Side chains at the interface of a nanobody and a Streptomyces oxidoreductase

A histidine in a loop between two helical stretches is the landmark of this site on the target, an oxidoreductase from Streptomyces. Its ring offers both a flat packing surface and hydrogen-bonding nitrogens, in a patch that mixes aliphatic, acidic and basic side chains.

Target sequence: MIGQSEETAMTYRAYRRCPNCGDTMQDFRELEGDAEKAAAEEALRPVLEGHPFVAKDYHRCARPGCRRIQRKDHWRTGATLPEEY

Starting nanobody (VHH): QVQLQESGGGLVQPGGSLRLSCAASGFTIEDYSMSWVRQAPGEGREWVSYISLIDGSTYYADSVKGRFTIARDNVKNTLYLLMDSLKSDDTAVYYCARIGFSEDDNGNPGPYNVWGQGTQVTVSS

Predicted starting complex, target first:
């Protein structure tokens, strides 16, 4: 950690519009762990229109309590994770 | 102004090969994620292949893996689908489609915001 930030997973940050936060700009983080990725795939299934789920294409709103996930390059393509996430 | 036009379809025998082209105008193709999607008679649309701007990777539906290749020619501003070992199940109209940034879309919740008109591929003996 010395000589770099103390946050080993902090190479990704994006500042994007979040529909779940009243269309305000929020920080977004990478999807983390197999469980979150699986929940994201299931939540997105209705809007994928047959397009494959590729976890690296998506990011999650980092605001505490917000469960928004959306495409990095198409913010309207998104879903809300189940409440346990 | 923003348009995609497919070409290169035709009638081929099983086991044959084709190269489809998707000429883009009004935007630079290398700046966007792009897909090939097909629709067989009486069927819904089926995703075929995808090239991601985000990680630079290519992806294929299981039904076409090892037989189809997606590629770009940035000089010609054209996306390609190289199809080998064609089967009768590959008979369809093939479309190319662009994934866009949301500020440029028309409110569509799906990932594609520009579609071509399609090119017919028919595989029959």
């Amino acid at each position: 950690m010395i000589g770099q930030s103390e946050e080993t997973a902090m190479t990704y940050r994006a500042y994007r519009r979040c529909p779940n936060c009243g269309d305000t700009m929020q920080d977004f983080r990478e999807l983390e762990g197999d469980a979150e990725k699986a929940a994201a795939e299931e939540a997105l299934r209705p809007v994928l229109e047959g397009h494959p789920f590729v976890a690296k294409d998506y990011h999650r709103c980092a605001r505490p309590g917000c469960r928004r996930i959306q495409r990095k390059d198409h913010w309207r393509t998104g879903a809300t994770l189940p409440e346990e996430y | 102004q923003v348009q995609l036009q497919e070409s290169g379809g035709g009638l081929v025998q099983p086991g044959g090969s084709l190269r489809l082209s998707c000429a883009a105008s009004g935007f630079t193709i290398e700046d966007y994620s792009m897909s090939w999607v097909r629709q067989a008679p009486g069927e819904g649309r089926e995703w075929v292949s995808y090239i991601s701007l985000i990680d630079g990777s290519t992806y294929y539906a299981d039904s076409v893996k090892g037989r189809f290749t997606i590629a770009r020619d940035n000089v010609k501003n054209t996306l390609y689908l190289l199809m080998d070992s064609l089967k009768s199940d590959d008979t369809a109209v093939y479309y190319c489609a662009r994934i866009g940034f949301s500020e440029d879309d028309n409110g569509n919740p799906g990932p594609y915001n520009v579609w071509g008109q399609g090119t017919q591929v028919t595989v029959s003996s």

All structures were modelled, and each swap's effect was judged from the predicted interface, with nothing measured in the laboratory. Numbering runs sequentially along each chain and follows no antibody scheme. Residues belong to the binder unless marked as the target's.

In the starting design, P111 and Y112 of CDR3 lay against that histidine, target H51. I99 rested on target R71, CDR1 reached target D73, and CDR2 gathered around target V54 and D57. Each candidate was made from the current lead, the best design up to that point, and compared with it.

1. G110R, in CDR3, made predicted binding stronger. The glycine had only grazed target V47, H74 and T77, whereas the arginine lay along target E49 and formed a salt bridge with it. Giving that loop carboxylate a polar partner plausibly helped. However, the pose also shifted, bringing F101 onto target H74 and breaking the salt bridge between E103 and target R17, so the cause may have been broader. This candidate became the current lead.

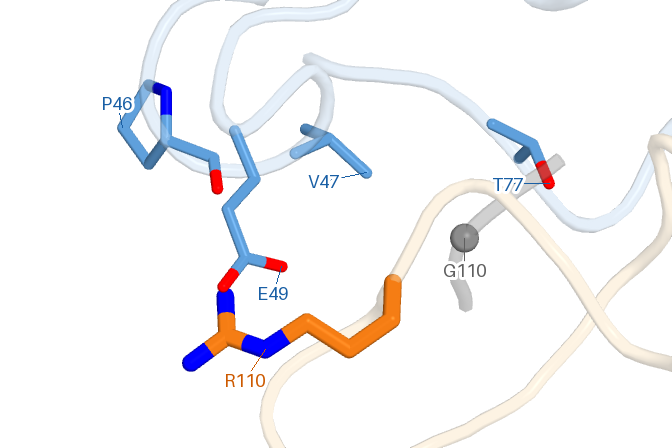
G110R, with the old side chain in gray, the new one in orange, and target P46, V47, E49 and T77 in blue. The close-ups each come from a single predicted structure, whose polar contacts are dashed; some don't hold up in repeat predictions, and the text doesn't count them.

2. With L53G in CDR2, predicted binding was essentially unchanged. The leucine had leaned on target D73, and the glycine made no lasting contact. S52 lost its hydrogen bond to target D57, while I99 reached target H51 and P111 reached target L48. A hydrocarbon side chain is an indifferent partner for a carboxylate, which may be why it was dispensable. The current lead stayed as it was.

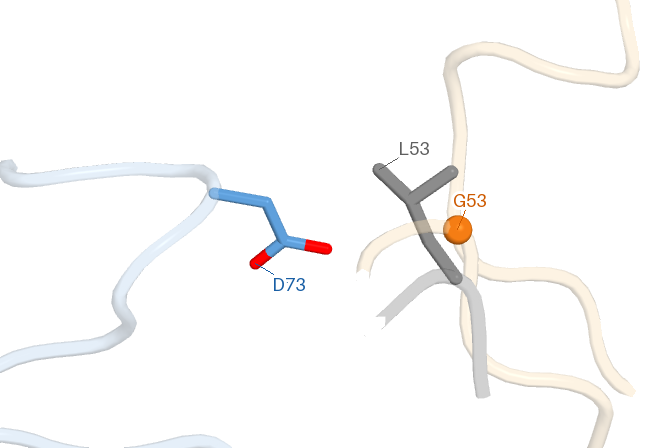
L53G beside target D73.

3. The candidate carrying F101S, in CDR3, was expected to be a much weaker binder. The phenylalanine had packed against target H74 and R76, with a backbone hydrogen bond to that histidine. With serine, no reliable arrangement of the complex emerged. A small hydroxyl group probably could not replace the broad surface that an aromatic ring offers such flat neighbours.

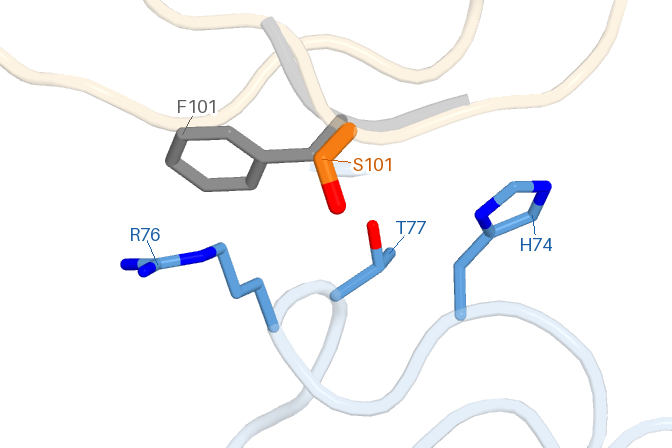
F101S with target H74, R76 and T77.

4. Predicted binding was weaker after I99E, in CDR3. The isoleucine had rested on target R71; the glutamate formed a salt bridge with it and a hydrogen bond to target H51, but also came close to the acidic target D57 and D73. The pose moved, S33 lost its hydrogen bonds to target R71 and D73, and Y50 lost its bond to target R71. Repulsion and the disturbed network apparently outweighed the new ion pair.

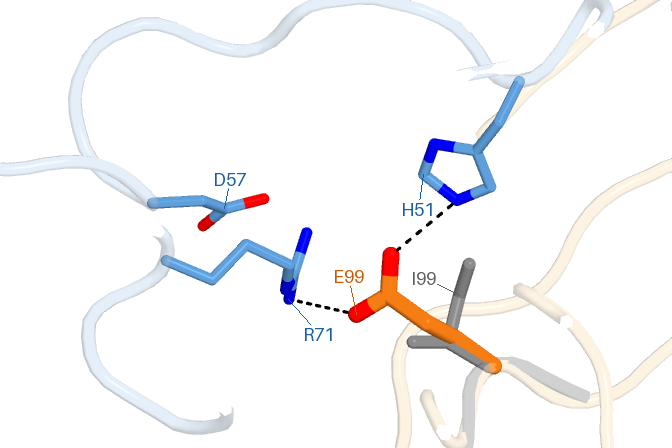
I99E with target H51, D57 and R71, the old binder laid onto the new pose.

5. S35N, in CDR1, left predicted binding far weaker. The serine had only brushed target H51, yet the asparagine variant could not be placed on the target with confidence. The larger amide may have lacked room, although so faint a contact does not establish a cause.

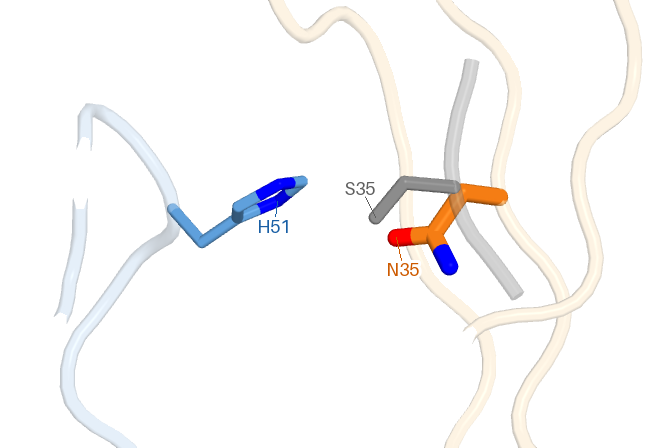
S35N next to target H51.

6. The CDR2 swap Y59F also gave much weaker predicted binding. The tyrosine had lain against target V54, and without its hydroxyl the model found no dependable pose. Phenylalanine should be capable of similar packing, so the contacts do not explain this result.

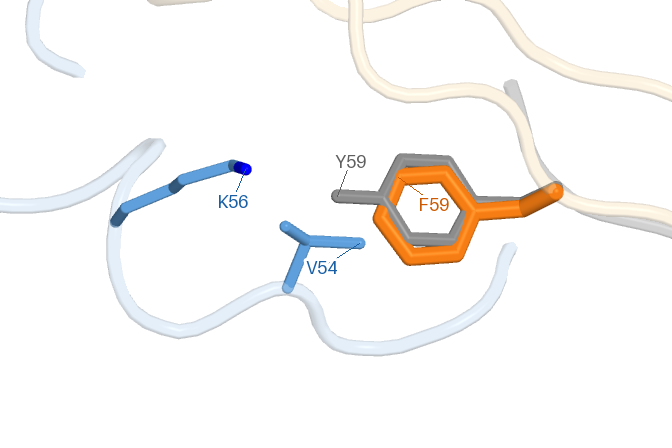
Y59F with target V54 and K56.

7. With G100S in CDR3, the nanobody was expected to be a far weaker binder. The glycine had sat at the very edge of contact with target H74 and T77, and the serine variant had no well-defined placement. Glycine permits backbone shapes that other residues resist, and the loop may have relied on one.

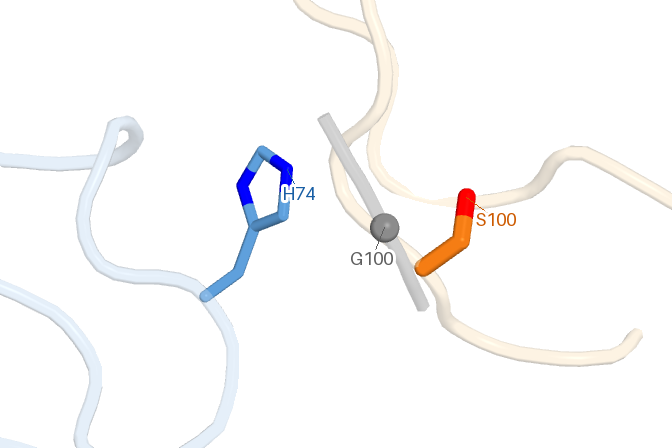
G100S near target H74.

8. F101M and Y112F, made together in CDR3, weakened predicted binding greatly. F101 had covered target H74 and R76, and Y112 had hydrogen-bonded to target H51. The candidate gave up an aromatic ring at the first position and a hydroxyl at the second, and it yielded no trustworthy complex. Neither swap was tried alone, so the loss cannot be assigned to either.

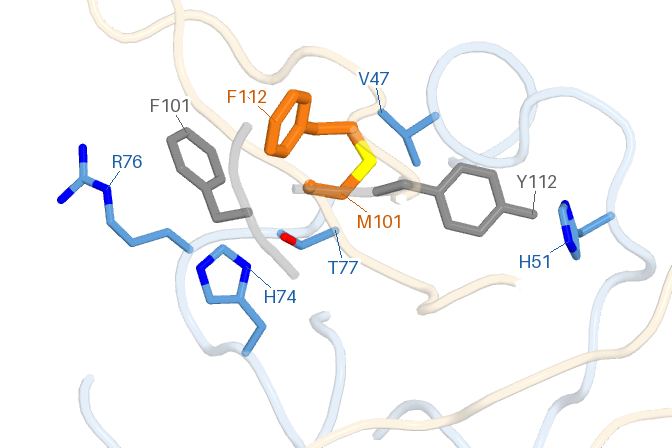
F101M and Y112F with target V47, H51, H74, R76 and T77.

9. G100L produced a candidate expected to be a weaker binder. Where the glycine had skimmed target H74 and T77, the leucine found no steady partner. I99 and F101 gained packing against target H51, but S33 lost its hydrogen bonds to target R71 and D73, as did Y50 to target R71. Leucine cost less than the smaller serine had, so a backbone preference for glycine seems likelier than simple crowding.

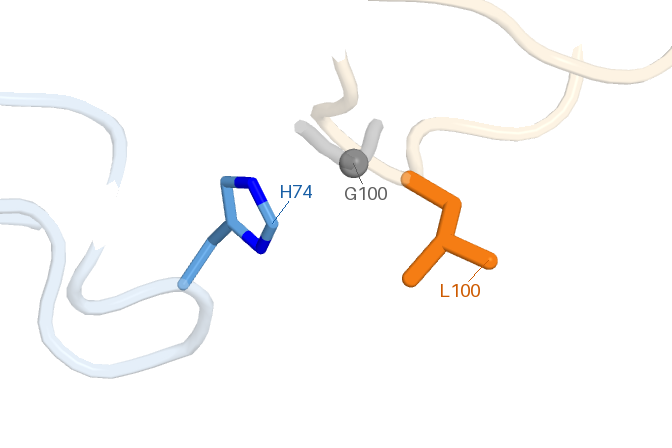
G100L near target H74.

10. Predicted binding was much weaker with S35H. The serine's light touch on target H51 gave way to a complex too uncertain to interpret. Both histidine and asparagine can form hydrogen bonds, so their shared outcome suggested that this CDR1 position needed a small side chain.

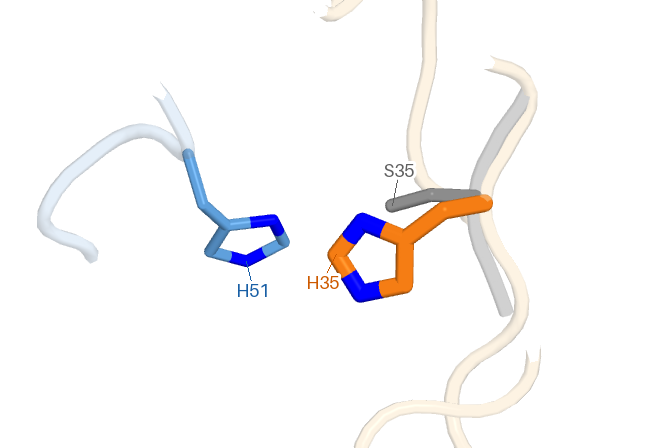
S35H beside target H51, the variant laid onto the earlier design's pose.

11. L53G in CDR2 and P111I in CDR3 together made predicted binding much stronger. The proline had rested on target E49. The isoleucine nestled among target V47, L48, H51 and R71, and its backbone hydrogen-bonded to the backbone of target V47. Unlike proline, isoleucine has an amide hydrogen to donate, and its branched side chain suits aliphatic neighbours. Elsewhere, S35 gained a hydrogen bond to target H51, and I99 took over from F101 the backbone bond to target H74. Position 53 again let go of target D73. Since L53G alone had been neutral, P111I probably supplied the gain. Both swaps were carried into the current lead.

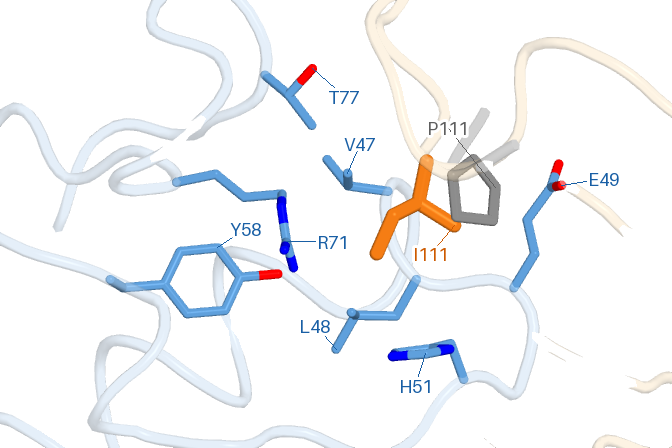
P111I among target V47, L48, E49, H51, Y58, R71 and T77.

12. The I99A candidate was expected to be a much weaker binder. Alanine kept the backbone hydrogen bond to target H74 but lost the isoleucine's packing against target R71. No other contact changed, which pointed to side-chain bulk against the arginine as this position's contribution.

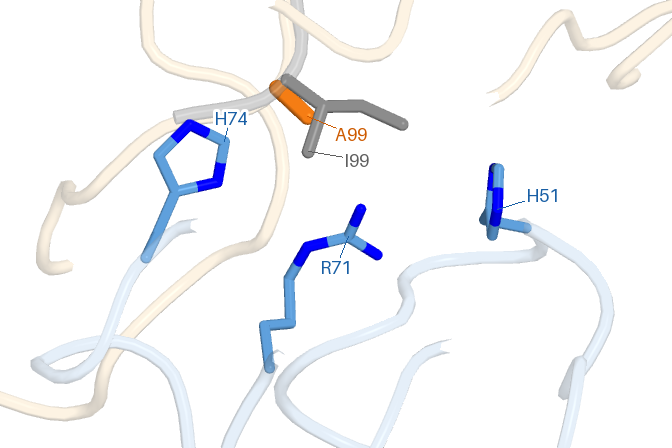
I99A with target H51, R71 and H74.

13. After Y112V, predicted binding was weaker. The tyrosine had both pressed against target H51 and hydrogen-bonded to it, while the valine, presumably too short, held no consistent contact. F101 picked up packing against target R71 and D73, but S33 lost its hydrogen bonds to those same residues.

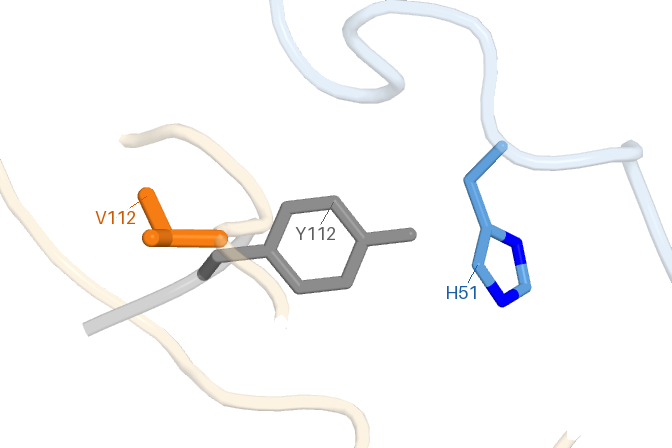
Y112V beside target H51.

14. R110P led to far weaker predicted binding. In the current lead, the arginine had packed and paired with target E49 and hydrogen-bonded to the backbone of target P46. Proline scarcely reached the glutamate, and neighbouring I111 lost its packing against target V47. The missing hydrogen-bond donors and the stiffer backbone may both have mattered.

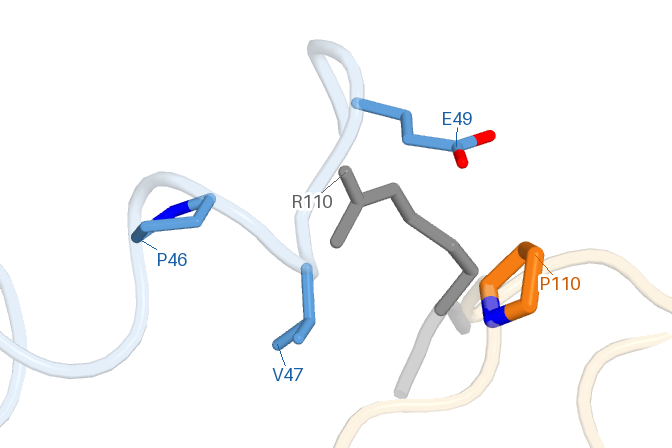
R110P with target P46, V47 and E49.

15. With I99W, the candidate was expected to bind about as well as the current lead. Tryptophan kept the contact with target R71 and spread onto target L48 and H51. In exchange, hydrogen bonds disappeared between position 99 and target H74, S35 and target H51, R110 and target P46, and I111 and target V47. The added packing seemed only to offset those losses, and isoleucine was retained.

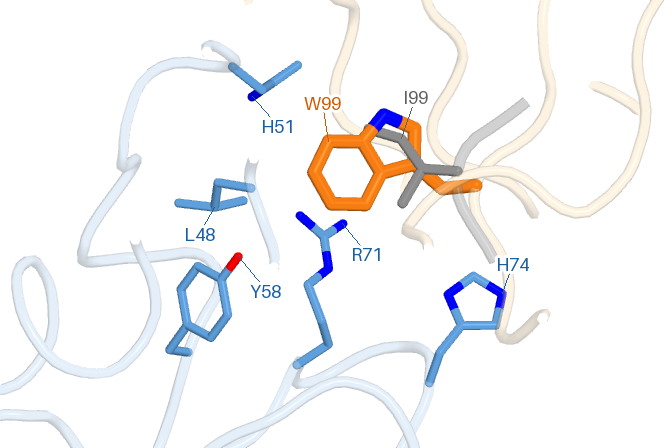
I99W among target L48, H51, Y58, R71 and H74.

16. Predicted binding became much weaker with R110W. The tryptophan still lay against target E49, but it reproduced neither the arginine's salt bridge nor its hydrogen bond to target P46. Y32 and I99 also lost touch with target H74. Covering the carboxylate without a polar interaction appeared to be a poor trade.

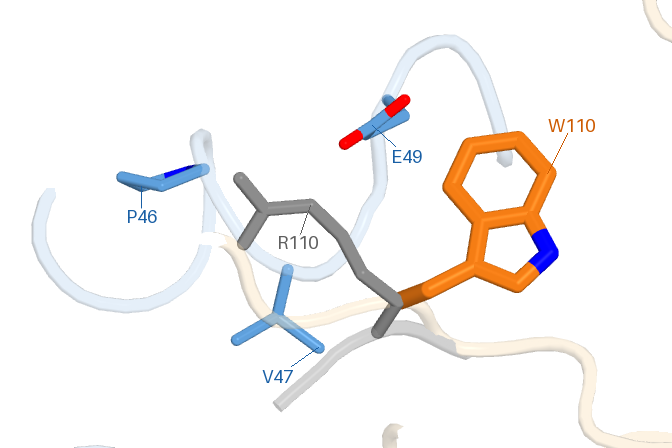
R110W with target P46, V47 and E49.

17. R110S gave a candidate expected to be a stronger binder. Serine replaced the arginine's salt bridge with a hydrogen bond to target E49 and gave up the bond to target P46. P109 settled onto target V47 and Y50 onto target V54, although Y112 lost its hydrogen bond to target H51, and Y32 and I99 parted from target H74. Positive charge thus seemed unnecessary here: a compact donor may have satisfied the glutamate while letting the loop sit closer. This candidate became the current lead.

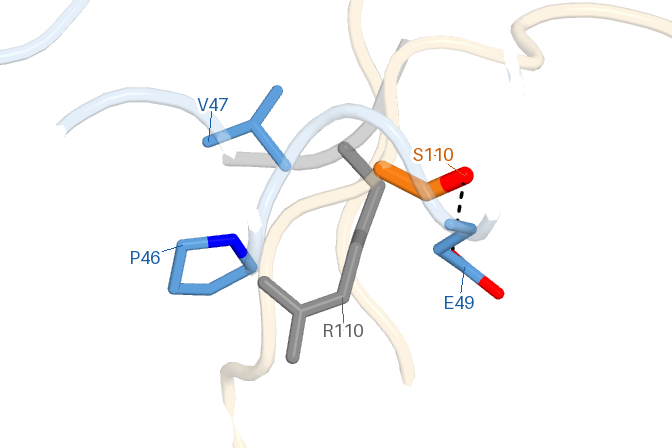
R110S with target P46, V47 and E49.

Candidate 17 was the best design overall. It differed from the start by L53G, G110S and P111I, had a confidently modelled interface, and was expected to be a much stronger binder than the starting nanobody.

Final sequence: QVQLQESGGGLVQPGGSLRLSCAASGFTIEDYSMSWVRQAPGEGREWVSYISGIDGSTYYADSVKGRFTIARDNVKNTLYLLMDSLKSDDTAVYYCARIGFSEDDNGNPSIYNVWGQGTQVTVSS

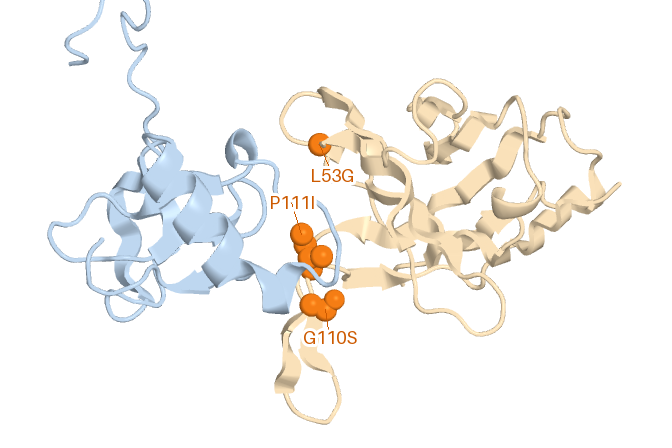
The whole final complex, with the target in pale blue, the binder in pale orange, and side chains that differ from the start as orange spheres.

Against this target, the predictions favored a CDR3 fitted closely around target H51 and its neighbours. Position 111 did best with a branched hydrophobic residue that could pack against target V47, L48, H51 and R71 while pairing backbone to backbone. Position 110 wanted a hydrogen-bonding partner for target E49, with serine ahead of arginine. Position 99 needed hydrophobic bulk against target R71, from either isoleucine or tryptophan. The models also favored keeping phenylalanine at 101 against target R76, tyrosine at 112 against target H51, and tyrosine at 59 against target V54, along with the small S35 and G100. Position 53 accepted leucine or glycine.

The predictions argued against enlarging positions 35 or 100, shrinking 99, 101 or 112, removing the hydroxyl at 59, and putting proline or tryptophan at 110. They also disfavored an acid at 99, close to target D57 and D73. Finally, S33's hydrogen bonds to target R71 and D73 looked worth protecting, since their loss repeatedly accompanied weaker predicted binding.